Mutating a nanobody against a MarR family regulator

The starting design is a 118-residue nanobody, modelled with all three CDR loops against its target, a MarR family winged helix-turn-helix transcriptional regulator from Tsukamurella. All structures and outcomes here are computed, and none has been checked by experiment.

Target sequence: MPTENPDEVWSLLVHAVIDSRSDWRRAVVERTGLPFSRLRALKRLDRYGSLTLKELAALADMDAPAATVAVNDLQSRGHVERTVSPEDRRAKVVTITDSGRAVIDAMASVEDPAPPAIRSLPPGELARLAELARALAG

Starting nanobody: QVQLQESGGGLVQAGGSLRLSCAASGTIFRIGPVGWYRQAPGKERELVAGINSKGITLYADSVKSRFTISRDNAKNTVYLQMNSLKPEDTAVYYCAAILRGGLDFEYWGQGTQVTVSS

A model of the two together, with the target as the first chain:
């Protein structure tokens, strides 16, 4: 019988996943100089082109104050630009710049390989881990 | 794996209404932004409406005031209420979601056909 309870097993999994992802997240932040909230905003702008602040907030999973802070920061770094529609004075449109696209390219170049602990698993153990991971993910 | 299942499509006459559902199931991960997209024959897929985990909504101009997106966190389900439907709304409608903290839409449903006859 196992000597551990489900809460302890869950804690081990959370710890393992956080440690495994922290190197990649750190490398991305170091390469780009931006926290992930800014990167989400840039990726939405790259995909959808010009967006109002409300549209950006919705697509980047932010509330309105957070979106304003993110756009101000990105604009100060030259990664986005902001214009006011002549036909709608209340609408500001945010557009990614070439500098902003370069940030996305830099992030995409950061490798995210499986950690050595996974790579060194025998095929049977890797298959078992995949089965359990799929069950947990649903 | 996040599984997204659309339902509620069908055939309806112009001026009618349909309510689409997008149910996210089979995961311990929380879903962030959810978007409804549509694709008519020969056209590119376009965003119709979106809602994020903070309750911020958006709508394409072509559906604004006619469509309403909403979210039921207890059921992990997003709805698209479509009123005053027009033949131009005929398309396959897809839902797409991002896990909270994600960078791109990672999960797509299979689509549900909406056909609006004149």
């Amino acid at each position: 019988m196992p000597t551990e309870n489900p809460d302890e097993v869950w804690s081990l999994l959370v710890h393992a996943v956080i440690d495994s992802r922290s190197d990649w997240r750190r490398a991305v932040v170091e390469r780009t100089g931006l926290p992930f909230s800014r990167l989400r905003a840039l990726k939405r702008l790259d995909r959808y082109g010009s967006l109002t602040l409300k549209e950006l907030a919705a697509l980047a999973d932010m509330d309105a104050p957070a979106a304003t802070v993110a756009v101000n920061d990105l604009q100060s770094r030259g990664h986005v630009e902001r214009t006011v529609s002549p036909e709608d004075r209340r609408a500001k449109v945010v557009t990614i710049t070439d500098s902003g696209r370069a940030v996305i390219d830099a992030m995409a170049s950061v490798e995210d390989p499986a950690p050595p602990a996974i790579r060194s698993l025998p095929p049977g153990e890797l298959a078992r881990l995949a089965e359990l991971a799929r069950a947990l993910a649903g | 794996q996040v599984q997204l299942q659309e339902s509620g499509g069908g055939l309806v006459q112009a001026g009618g209404s349909l309510r689409l559902s997008c149910a996210a199931s089979g995961t311990i991960f929380r879903i962030g932004p959810v978007g409804w997209y549509r694709q008519a024959p020969g056209k590119e897929r376009e965003l119709v409406a979106g809602i994020n985990s903070k309750g911020i909504t958006l709508y394409a101009d072509s559906v604004k005031s006619r469509f309403t997106i909403s979210r039921d966190n207890a059921k992990n389900t997003v709805y698209l209420q479509m009123n005053s439907l027009k033949p131009e709304d005929t398309a396959v409608y897809y839902c797409a979601a991002i896990l909270r903290g994600g960078l791109d839409f990672e999960y797509w449903g299979q689509g549900t056909q909406v056909t609006v006859s004149s």

Numbering runs sequentially along each chain, not by an antibody scheme. CDR1 rests on target Trp10 and Ala137. CDR2 lies along target Glu55 to Asp63, where the binder's Asn52 hydrogen-bonds to the backbone, and CDR3 sets Leu103 against target Phe36, Arg40, Lys43 and Met107. Each trial mutates the parent, meaning the best design so far. Residues are the binder's unless marked as the target's.

Trial 1. What does p.Pro33Phe + p.Lys54Pro + p.Ile56Pro do? Pro33 touches target Asp61, Lys54 target Met62 and Asp63, and Ile56 target Ala58 and Asp63.

Result: Binding is predicted to weaken greatly, and the nanobody cannot be placed reliably. Two prolines may distort CDR2.

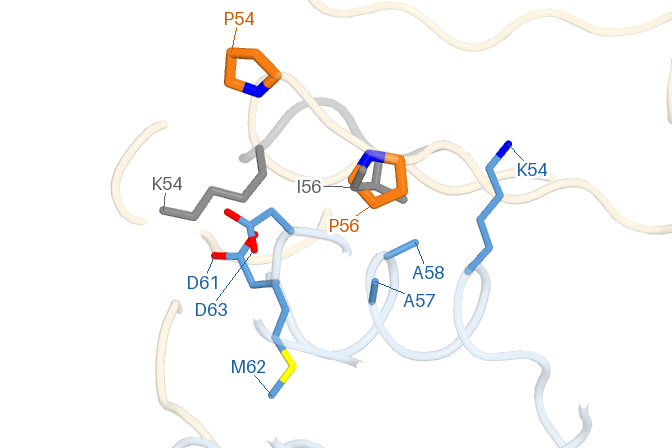
p.Ile56Pro + p.Lys54Pro on the parent's pose (old side chains gray, new orange), with target Lys54, Ala57, Ala58 and Asp61 to Asp63 in blue. In every panel, a dashed line is a polar contact in that particular model; a bond that most other predictions lack is treated as absent in the text.

Trial 2. What about p.Ile28Met + p.Gly32Ile + p.Gly102Glu? Ile28 rests on target Trp10, while Gly32 grazes target Asp61 and Gly102 target Arg40 and Arg44.

Result: The variant comes out behind in the prediction. Its position is uncertain, so contacts cannot say why.

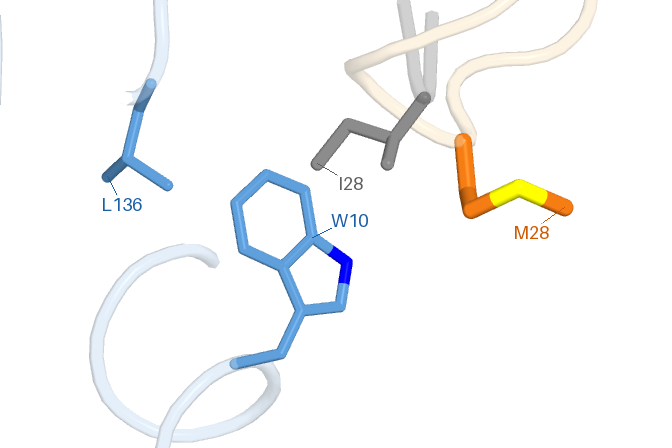
p.Ile28Met beside target Trp10 and Leu136.

Trial 3. How does p.Gly26Ser + p.Pro33Lys fare? Gly26 shares a backbone hydrogen bond with target Gly138, and Pro33 meets target Asp61.

Result: The pair is predicted to be very damaging. No dependable pose emerges, and the nearby aspartate seems no guarantee that a lysine will fit.

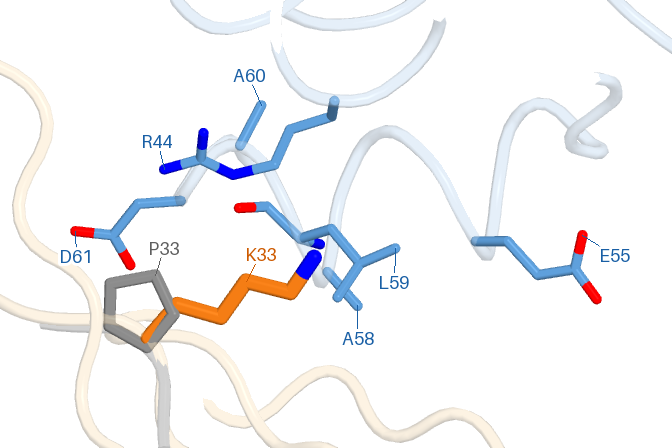
p.Pro33Lys on the parent's pose, near target Arg44, Glu55 and Ala58 to Asp61.

Trial 4. What follows from p.Gly26Trp + p.Lys54Phe? Gly26 bonds to the backbone of target Gly138, and Lys54 lies against target Met62 and Asp63.

Result: This is predicted to strengthen binding and becomes the parent. Trp26 rests on target Ala137 and Phe54 covers target Asp61 to Asp63, although Asn52 loses its bond to target Ala58. Either ring may help by burying more surface.

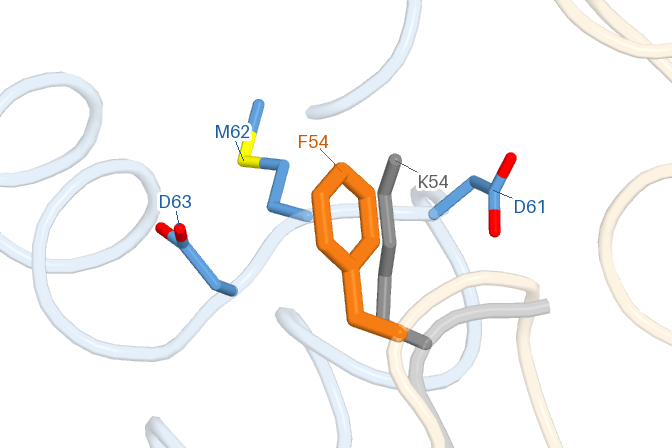
p.Lys54Phe with target Asp61, Met62 and Asp63.

Trial 5. Where does p.Pro33Phe + p.Ser53Arg + p.Ile56Val lead? Pro33 touches target Asp61, Ser53 hydrogen-bonds to it, and Ile56 now contacts target Lys54 and Ala58.

Result: The set is predicted to stabilize the complex and is carried forward. Phe33 reaches target Ala58 and Leu59, Arg53 forms a salt bridge with target Asp61, and Val56 adds target Ala57. Asn52 regains its lost bond. Nonpolar packing and charge pairing may both contribute. Phe33 was also in trial 1, which points suspicion there at the prolines.

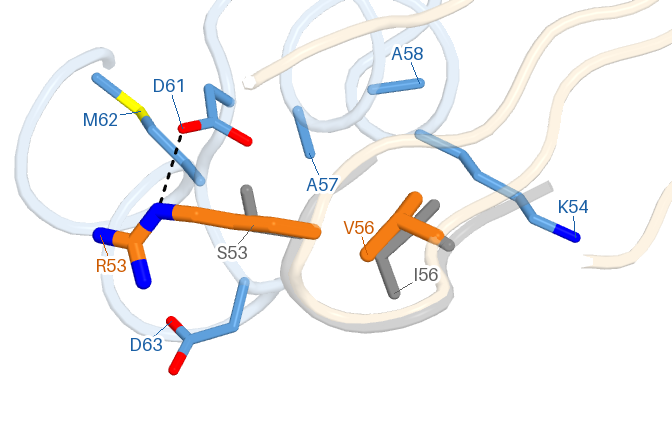
p.Ile56Val + p.Ser53Arg with target Lys54, Ala57, Ala58 and Asp61 to Asp63.

Trial 6. What happens with p.Phe54Glu + p.Val56Phe? Phe54 covers target Asp61 to Asp63, and Val56 sits on target Lys54, Ala57 and Ala58.

Result: The prediction puts it far behind, with no trustworthy placement. Glutamate may be repelled by the two target aspartates, and phenylalanine may be too bulky at 56.

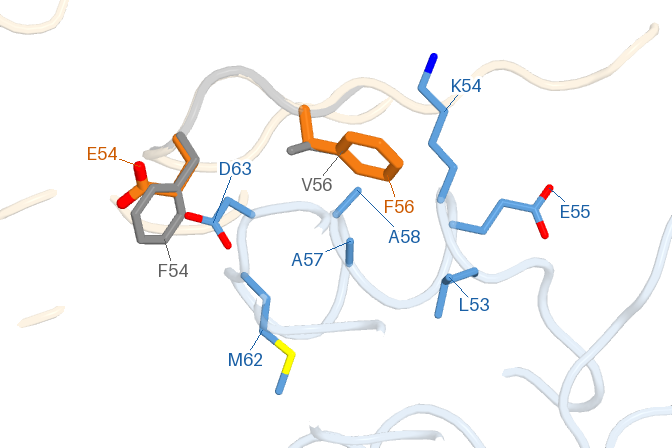
p.Val56Phe + p.Phe54Glu on the parent's pose, near target Lys54, Ala57, Ala58, Met62 and Asp63.

Trial 7. How about p.Gly32Ser + p.Arg53Leu + p.Leu58Ile + p.Asp104Glu? Gly32 grazes target Asp61, Arg53 pairs with it, Leu58 touches target Glu55, Ala58 and Leu59, and Asp104 pairs with target Arg44.

Result: These mutations are predicted to weaken binding. Ser32 meets target Asp61 and Ile58 trades target Leu59 for target Lys54. Both salt bridges disappear, a plausible cause.

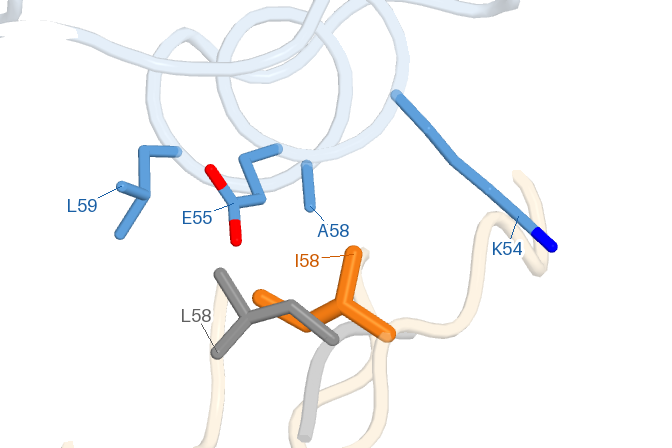
p.Leu58Ile with target Lys54, Glu55, Ala58 and Leu59.

Trial 8. What comes of p.Arg53Glu + p.Phe54Ile + p.Arg100Tyr + p.Gly101Asp? Both arginines pair with target Asp61, Phe54 covers that loop, and Gly101 has no lasting contact.

Result: The combination is predicted to destabilize the complex. Asp101 gains a salt bridge to target Arg40 and Ile54 keeps target Met62 and Asp63. Neither Glu53 nor Tyr100 can offset the charge of target Asp61, which may outweigh the gain.

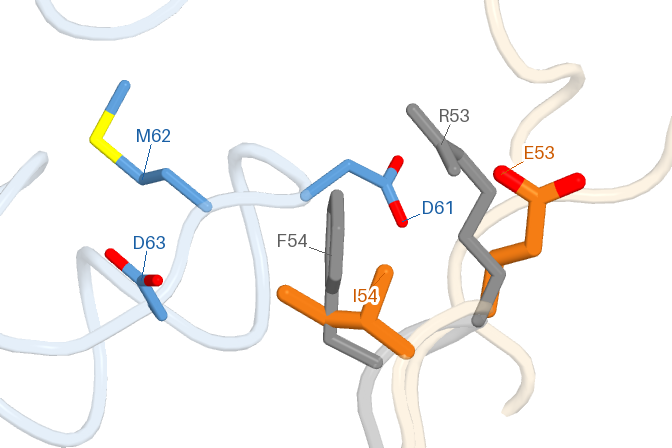
p.Phe54Ile + p.Arg53Glu with target Asp61, Met62 and Asp63.

Trial 9. What does p.Leu58Phe + p.Ile98Val + p.Leu103Met bring? Leu58 touches target Glu55, Ala58 and Leu59, Ile98 target Arg44, and Leu103, in this parent, target Trp24.

Result: It is predicted to be tolerated, about level with the parent, which stays. Met103 settles against target Phe36, Leu39, Arg40 and Met107. Val98 only brushes target Arg44, and Glu106 loses its bridge to target Arg47, so gains and losses may cancel.

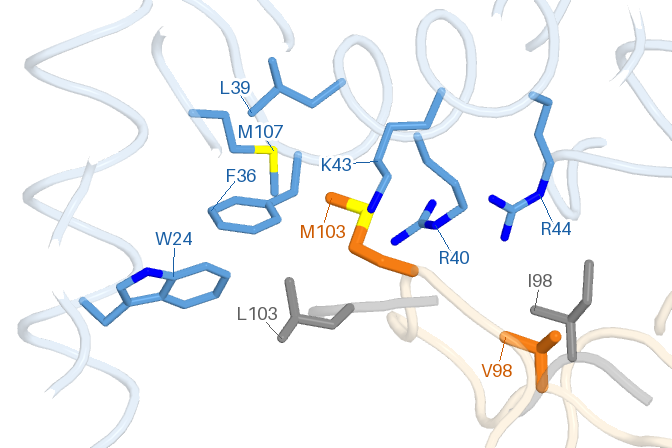
p.Leu103Met + p.Ile98Val with target Trp24, Phe36, Leu39, Arg40, Arg44 and Met107.

Trial 10. How does p.Val56Phe + p.Thr57Glu + p.Ile98Asp compare? Val56 sits on target Lys54, Ala57 and Ala58, Thr57 skims that helix, and Ile98 leans on target Arg44.

Result: Predicted binding weakens sharply, even though Asp98 pairs with target Arg44. Phe56 reaches toward target Asp63 and Ala64, while Asn52 loses its bond to target Ala58. The larger ring may unseat CDR2.

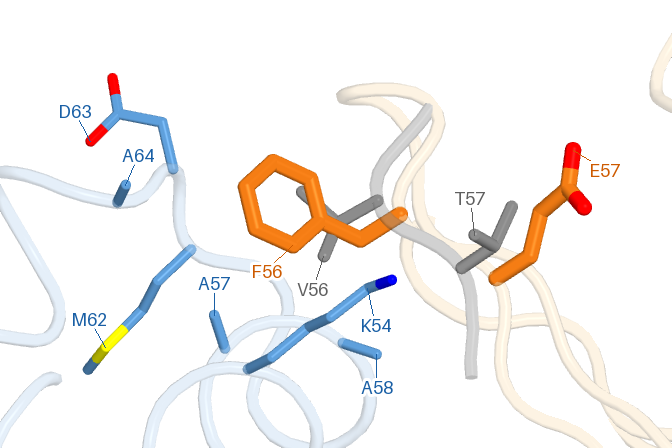
p.Val56Phe + p.Thr57Glu with target Lys54, Ala57, Ala58 and Met62 to Ala64.

Trial 11. What about p.Trp26Gly + p.Phe33Pro + p.Arg53Ser + p.Ile98Pro? Trp26 now only skims the target's C-terminus. Phe33 contacts target Ala58 and Leu59, Arg53 target Asp61, and Ile98 target Arg44.

Result: This is predicted to destabilize the complex severely. Pro33 and Ser53 resume their starting contacts with target Asp61, while Gly26 and Pro98 hold nothing steadily. Lost packing and the lost salt bridge probably both matter.

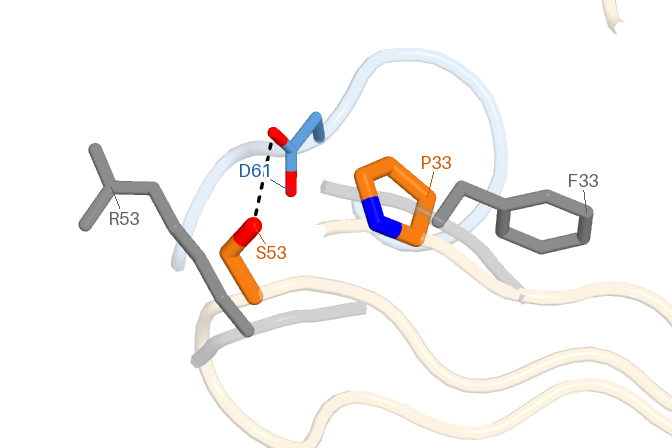
p.Phe33Pro + p.Arg53Ser near target Asp61, with the parent overlaid on the new pose.

Trial 12. What is the effect of p.Phe33Tyr + p.Phe54Val + p.Gly102Ile + p.Leu103Val? The phenylalanines cover target Ala58, Leu59 and Asp61 to Asp63. Gly102 grazes target Trp24, Arg25 and Phe36, and Leu103 touches target Trp24.

Result: The prediction is about even, and the parent is kept. Tyr33 preserves the old ring's contacts, and Val54 keeps target Met62 and Asp63. Ile102 reaches target Leu39, Arg40, Lys43 and Met107, perhaps compensating for Val103, which makes little contact.

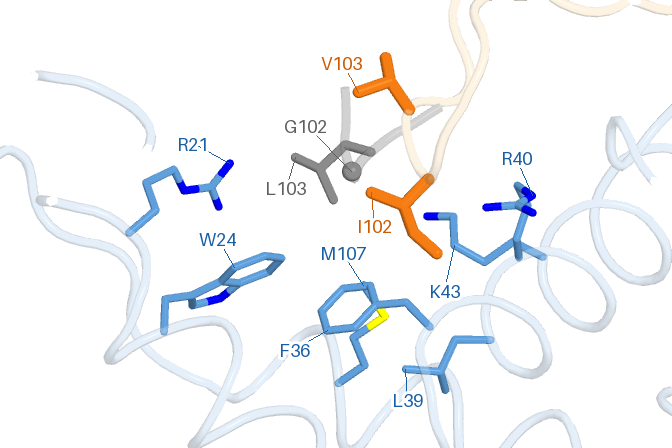
p.Gly102Ile + p.Leu103Val with target Trp24, Phe36, Leu39, Arg40, Lys43 and Met107.

Trial 13. Where does p.Asn52Tyr + p.Arg53Lys + p.Phe54Asn land? Asn52 hydrogen-bonds to the backbone of target Ala57, Ala58 and Met62, while Arg53 and Phe54 hold the loop around target Asp61.

Result: It comes out far behind in the prediction and finds no convincing pose. Tyrosine probably cannot reproduce asparagine's compact bonding, though the other mutations may share the blame.

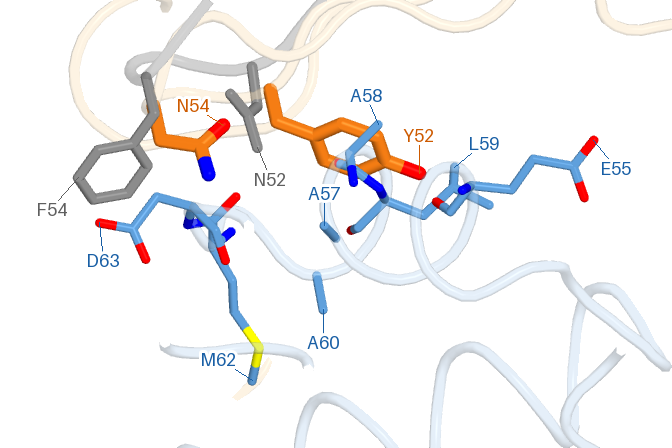
p.Asn52Tyr + p.Phe54Asn on the parent's pose, near target Ala57 to Ala60, Met62 and Asp63.

Trial 14. What does p.Arg100Pro + p.Asp104Ile do? Arg100 pairs with target Asp61 but lies near the like-charged target Arg40. Asp104 pairs with target Arg44.

Result: The change is predicted to be damaging. Pro100 touches target Asp61 and Ile104 target Arg44 and Arg47, but nonpolar contact seems a poor exchange for the two salt bridges together.

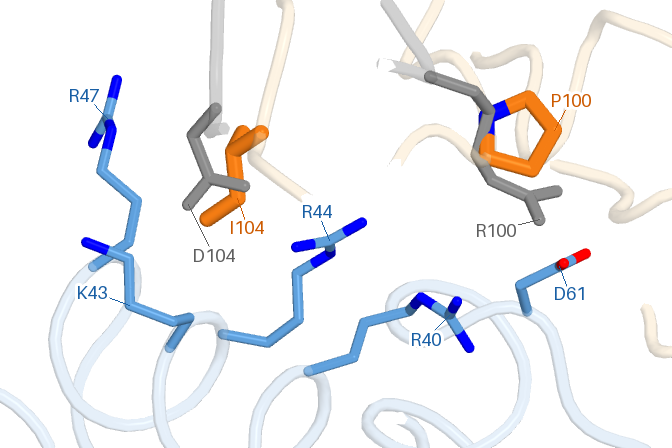
p.Asp104Ile + p.Arg100Pro with target Arg40, Lys43, Arg44, Arg47 and Asp61.

Trial 15. How does p.Ile28Leu + p.Asn52Asp + p.Val56Tyr fare? Ile28 touches target Trp10 and Leu136, Asn52 bonds to the target backbone, and Val56 rests on target Lys54, Ala57 and Ala58.

Result: It is predicted to weaken binding greatly, leaving the pose unresolved. Aspartate's side chain cannot donate hydrogen bonds as asparagine's does, and a ring at 56 may crowd the helix.

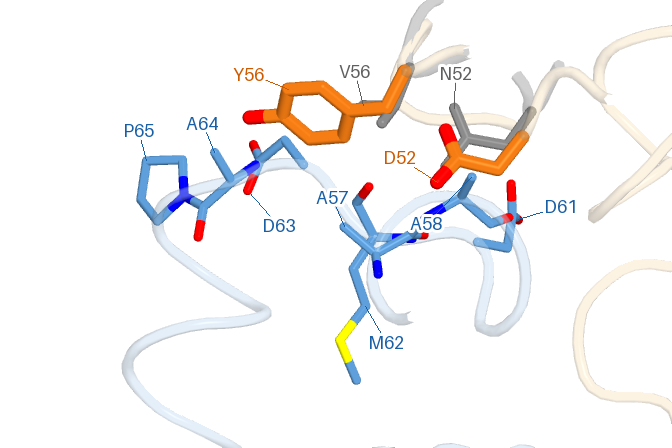
p.Asn52Asp + p.Val56Tyr on the parent's pose, near target Ala57, Ala58 and Asp61 to Pro65.

Trial 16. What happens with p.Leu58Phe + p.Arg100Glu + p.Leu103Met + p.Phe105Pro? Leu58 touches target Glu55, Ala58 and Leu59, Arg100 sits by target Asp61 and Arg40, Leu103 meets target Trp24, and Phe105 has no stable contact.

Result: The set is predicted to be advantageous and becomes the parent. Met103 nestles among target Phe36, Leu39, Arg40, Lys43 and Met107, and the Gly102 backbone bonds to target Arg40. Phe58 contacts target Glu55 and Leu59, and framework Lys64 pairs with that glutamate. Glu100 hardly reaches the target, and Pro105 has no steady partner. Since Phe58 and Met103 brought no net gain in trial 9, the difference may lie in less repulsion from target Arg40, a stiffer CDR3, or keeping Ile98.

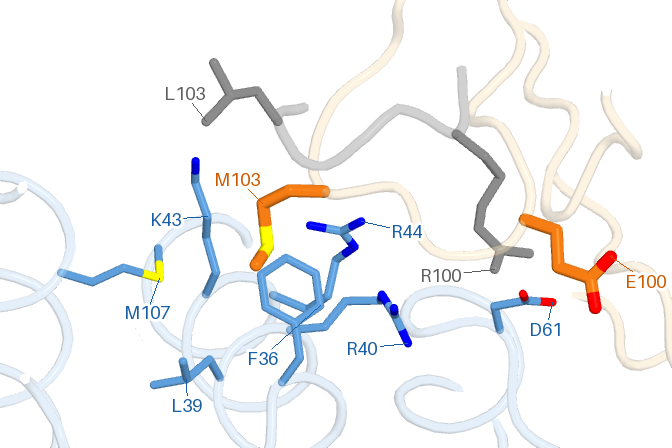
p.Leu103Met + p.Arg100Glu with target Phe36, Leu39, Arg40, Lys43, Arg44, Asp61 and Met107.

Trial 17. What comes of p.Phe58Lys + p.Gly101Asp + p.Gly102Ser? Phe58 lies on target Glu55 and Leu59, and both glycine backbones bond to target Arg40.

Result: The trio is predicted to be highly damaging, despite salt bridges from Lys58 to target Glu55 and from Asp101 to target Arg40. Possible costs are Asp101 nearing target Asp61, the lost backbone bonds to target Arg40, and the broken Lys64 bridge.

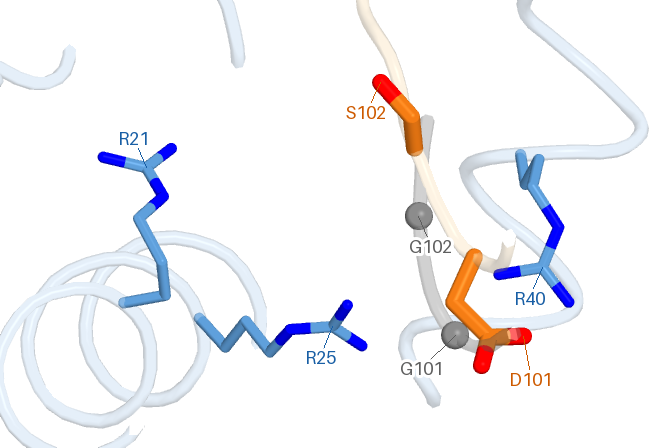
p.Gly101Asp + p.Gly102Ser with target Arg21, Arg25 and Arg40.

Trial 18. How about p.Phe33Pro + p.Ile98Thr + p.Met103Leu? Phe33 covers target Ala58 and Leu59, Ile98 brushes target Arg44, and Met103 occupies the patch around target Phe36.

Result: The variant comes out behind in the prediction. Pro33 returns to target Asp61, Leu103 misses target Phe36 and Leu39, and Asn52 loses its bond to target Ala58. Thinner packing is a likely explanation.

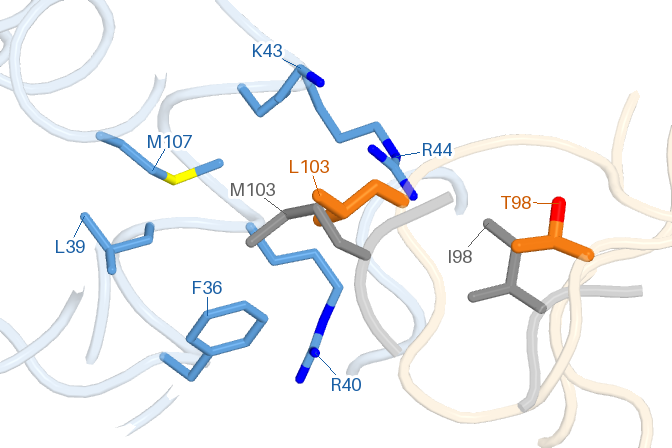
p.Met103Leu + p.Ile98Thr with target Phe36, Leu39, Arg40, Lys43, Arg44 and Met107.

The best design comes from trial 16 and carries p.Gly26Trp + p.Pro33Phe + p.Ser53Arg + p.Lys54Phe + p.Ile56Val + p.Leu58Phe + p.Arg100Glu + p.Leu103Met + p.Phe105Pro. It comes out far ahead of the start in the prediction, with moderate confidence in its interface.

Final nanobody: QVQLQESGGGLVQAGGSLRLSCAASWTIFRIGFVGWYRQAPGKERELVAGINRFGVTFYADSVKSRFTISRDNAKNTVYLQMNSLKPEDTAVYYCAAILEGGMDPEYWGQGTQVTVSS

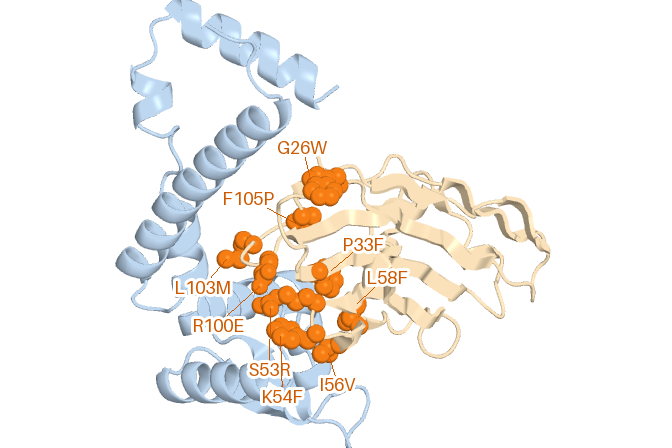
The final complex, target pale blue and binder pale orange, with side chains that differ from the start as orange spheres.

What does this target want? No mutation was tried alone, so these preferences are inferred. Along target Lys54 to Asp63, the predictions favor Asn52 bonding to the backbone, Arg53 pairing with target Asp61, an aromatic ring at 33, nonpolar side chains at 54 and 58, and a compact one at 56. In CDR3 they favor methionine at 103 against target Phe36, Leu39 and Met107, glycines at 101 and 102 offering their backbones to target Arg40, and Asp104 near target Lys43 and Arg44.

The predictions disfavor designs that replace Asn52, put prolines in CDR2 or a ring at 56, restore Pro33, or place acids at 53, 54 or 101. An extra salt bridge seems a poor bargain when it comes with lost packing or backbone hydrogen bonds.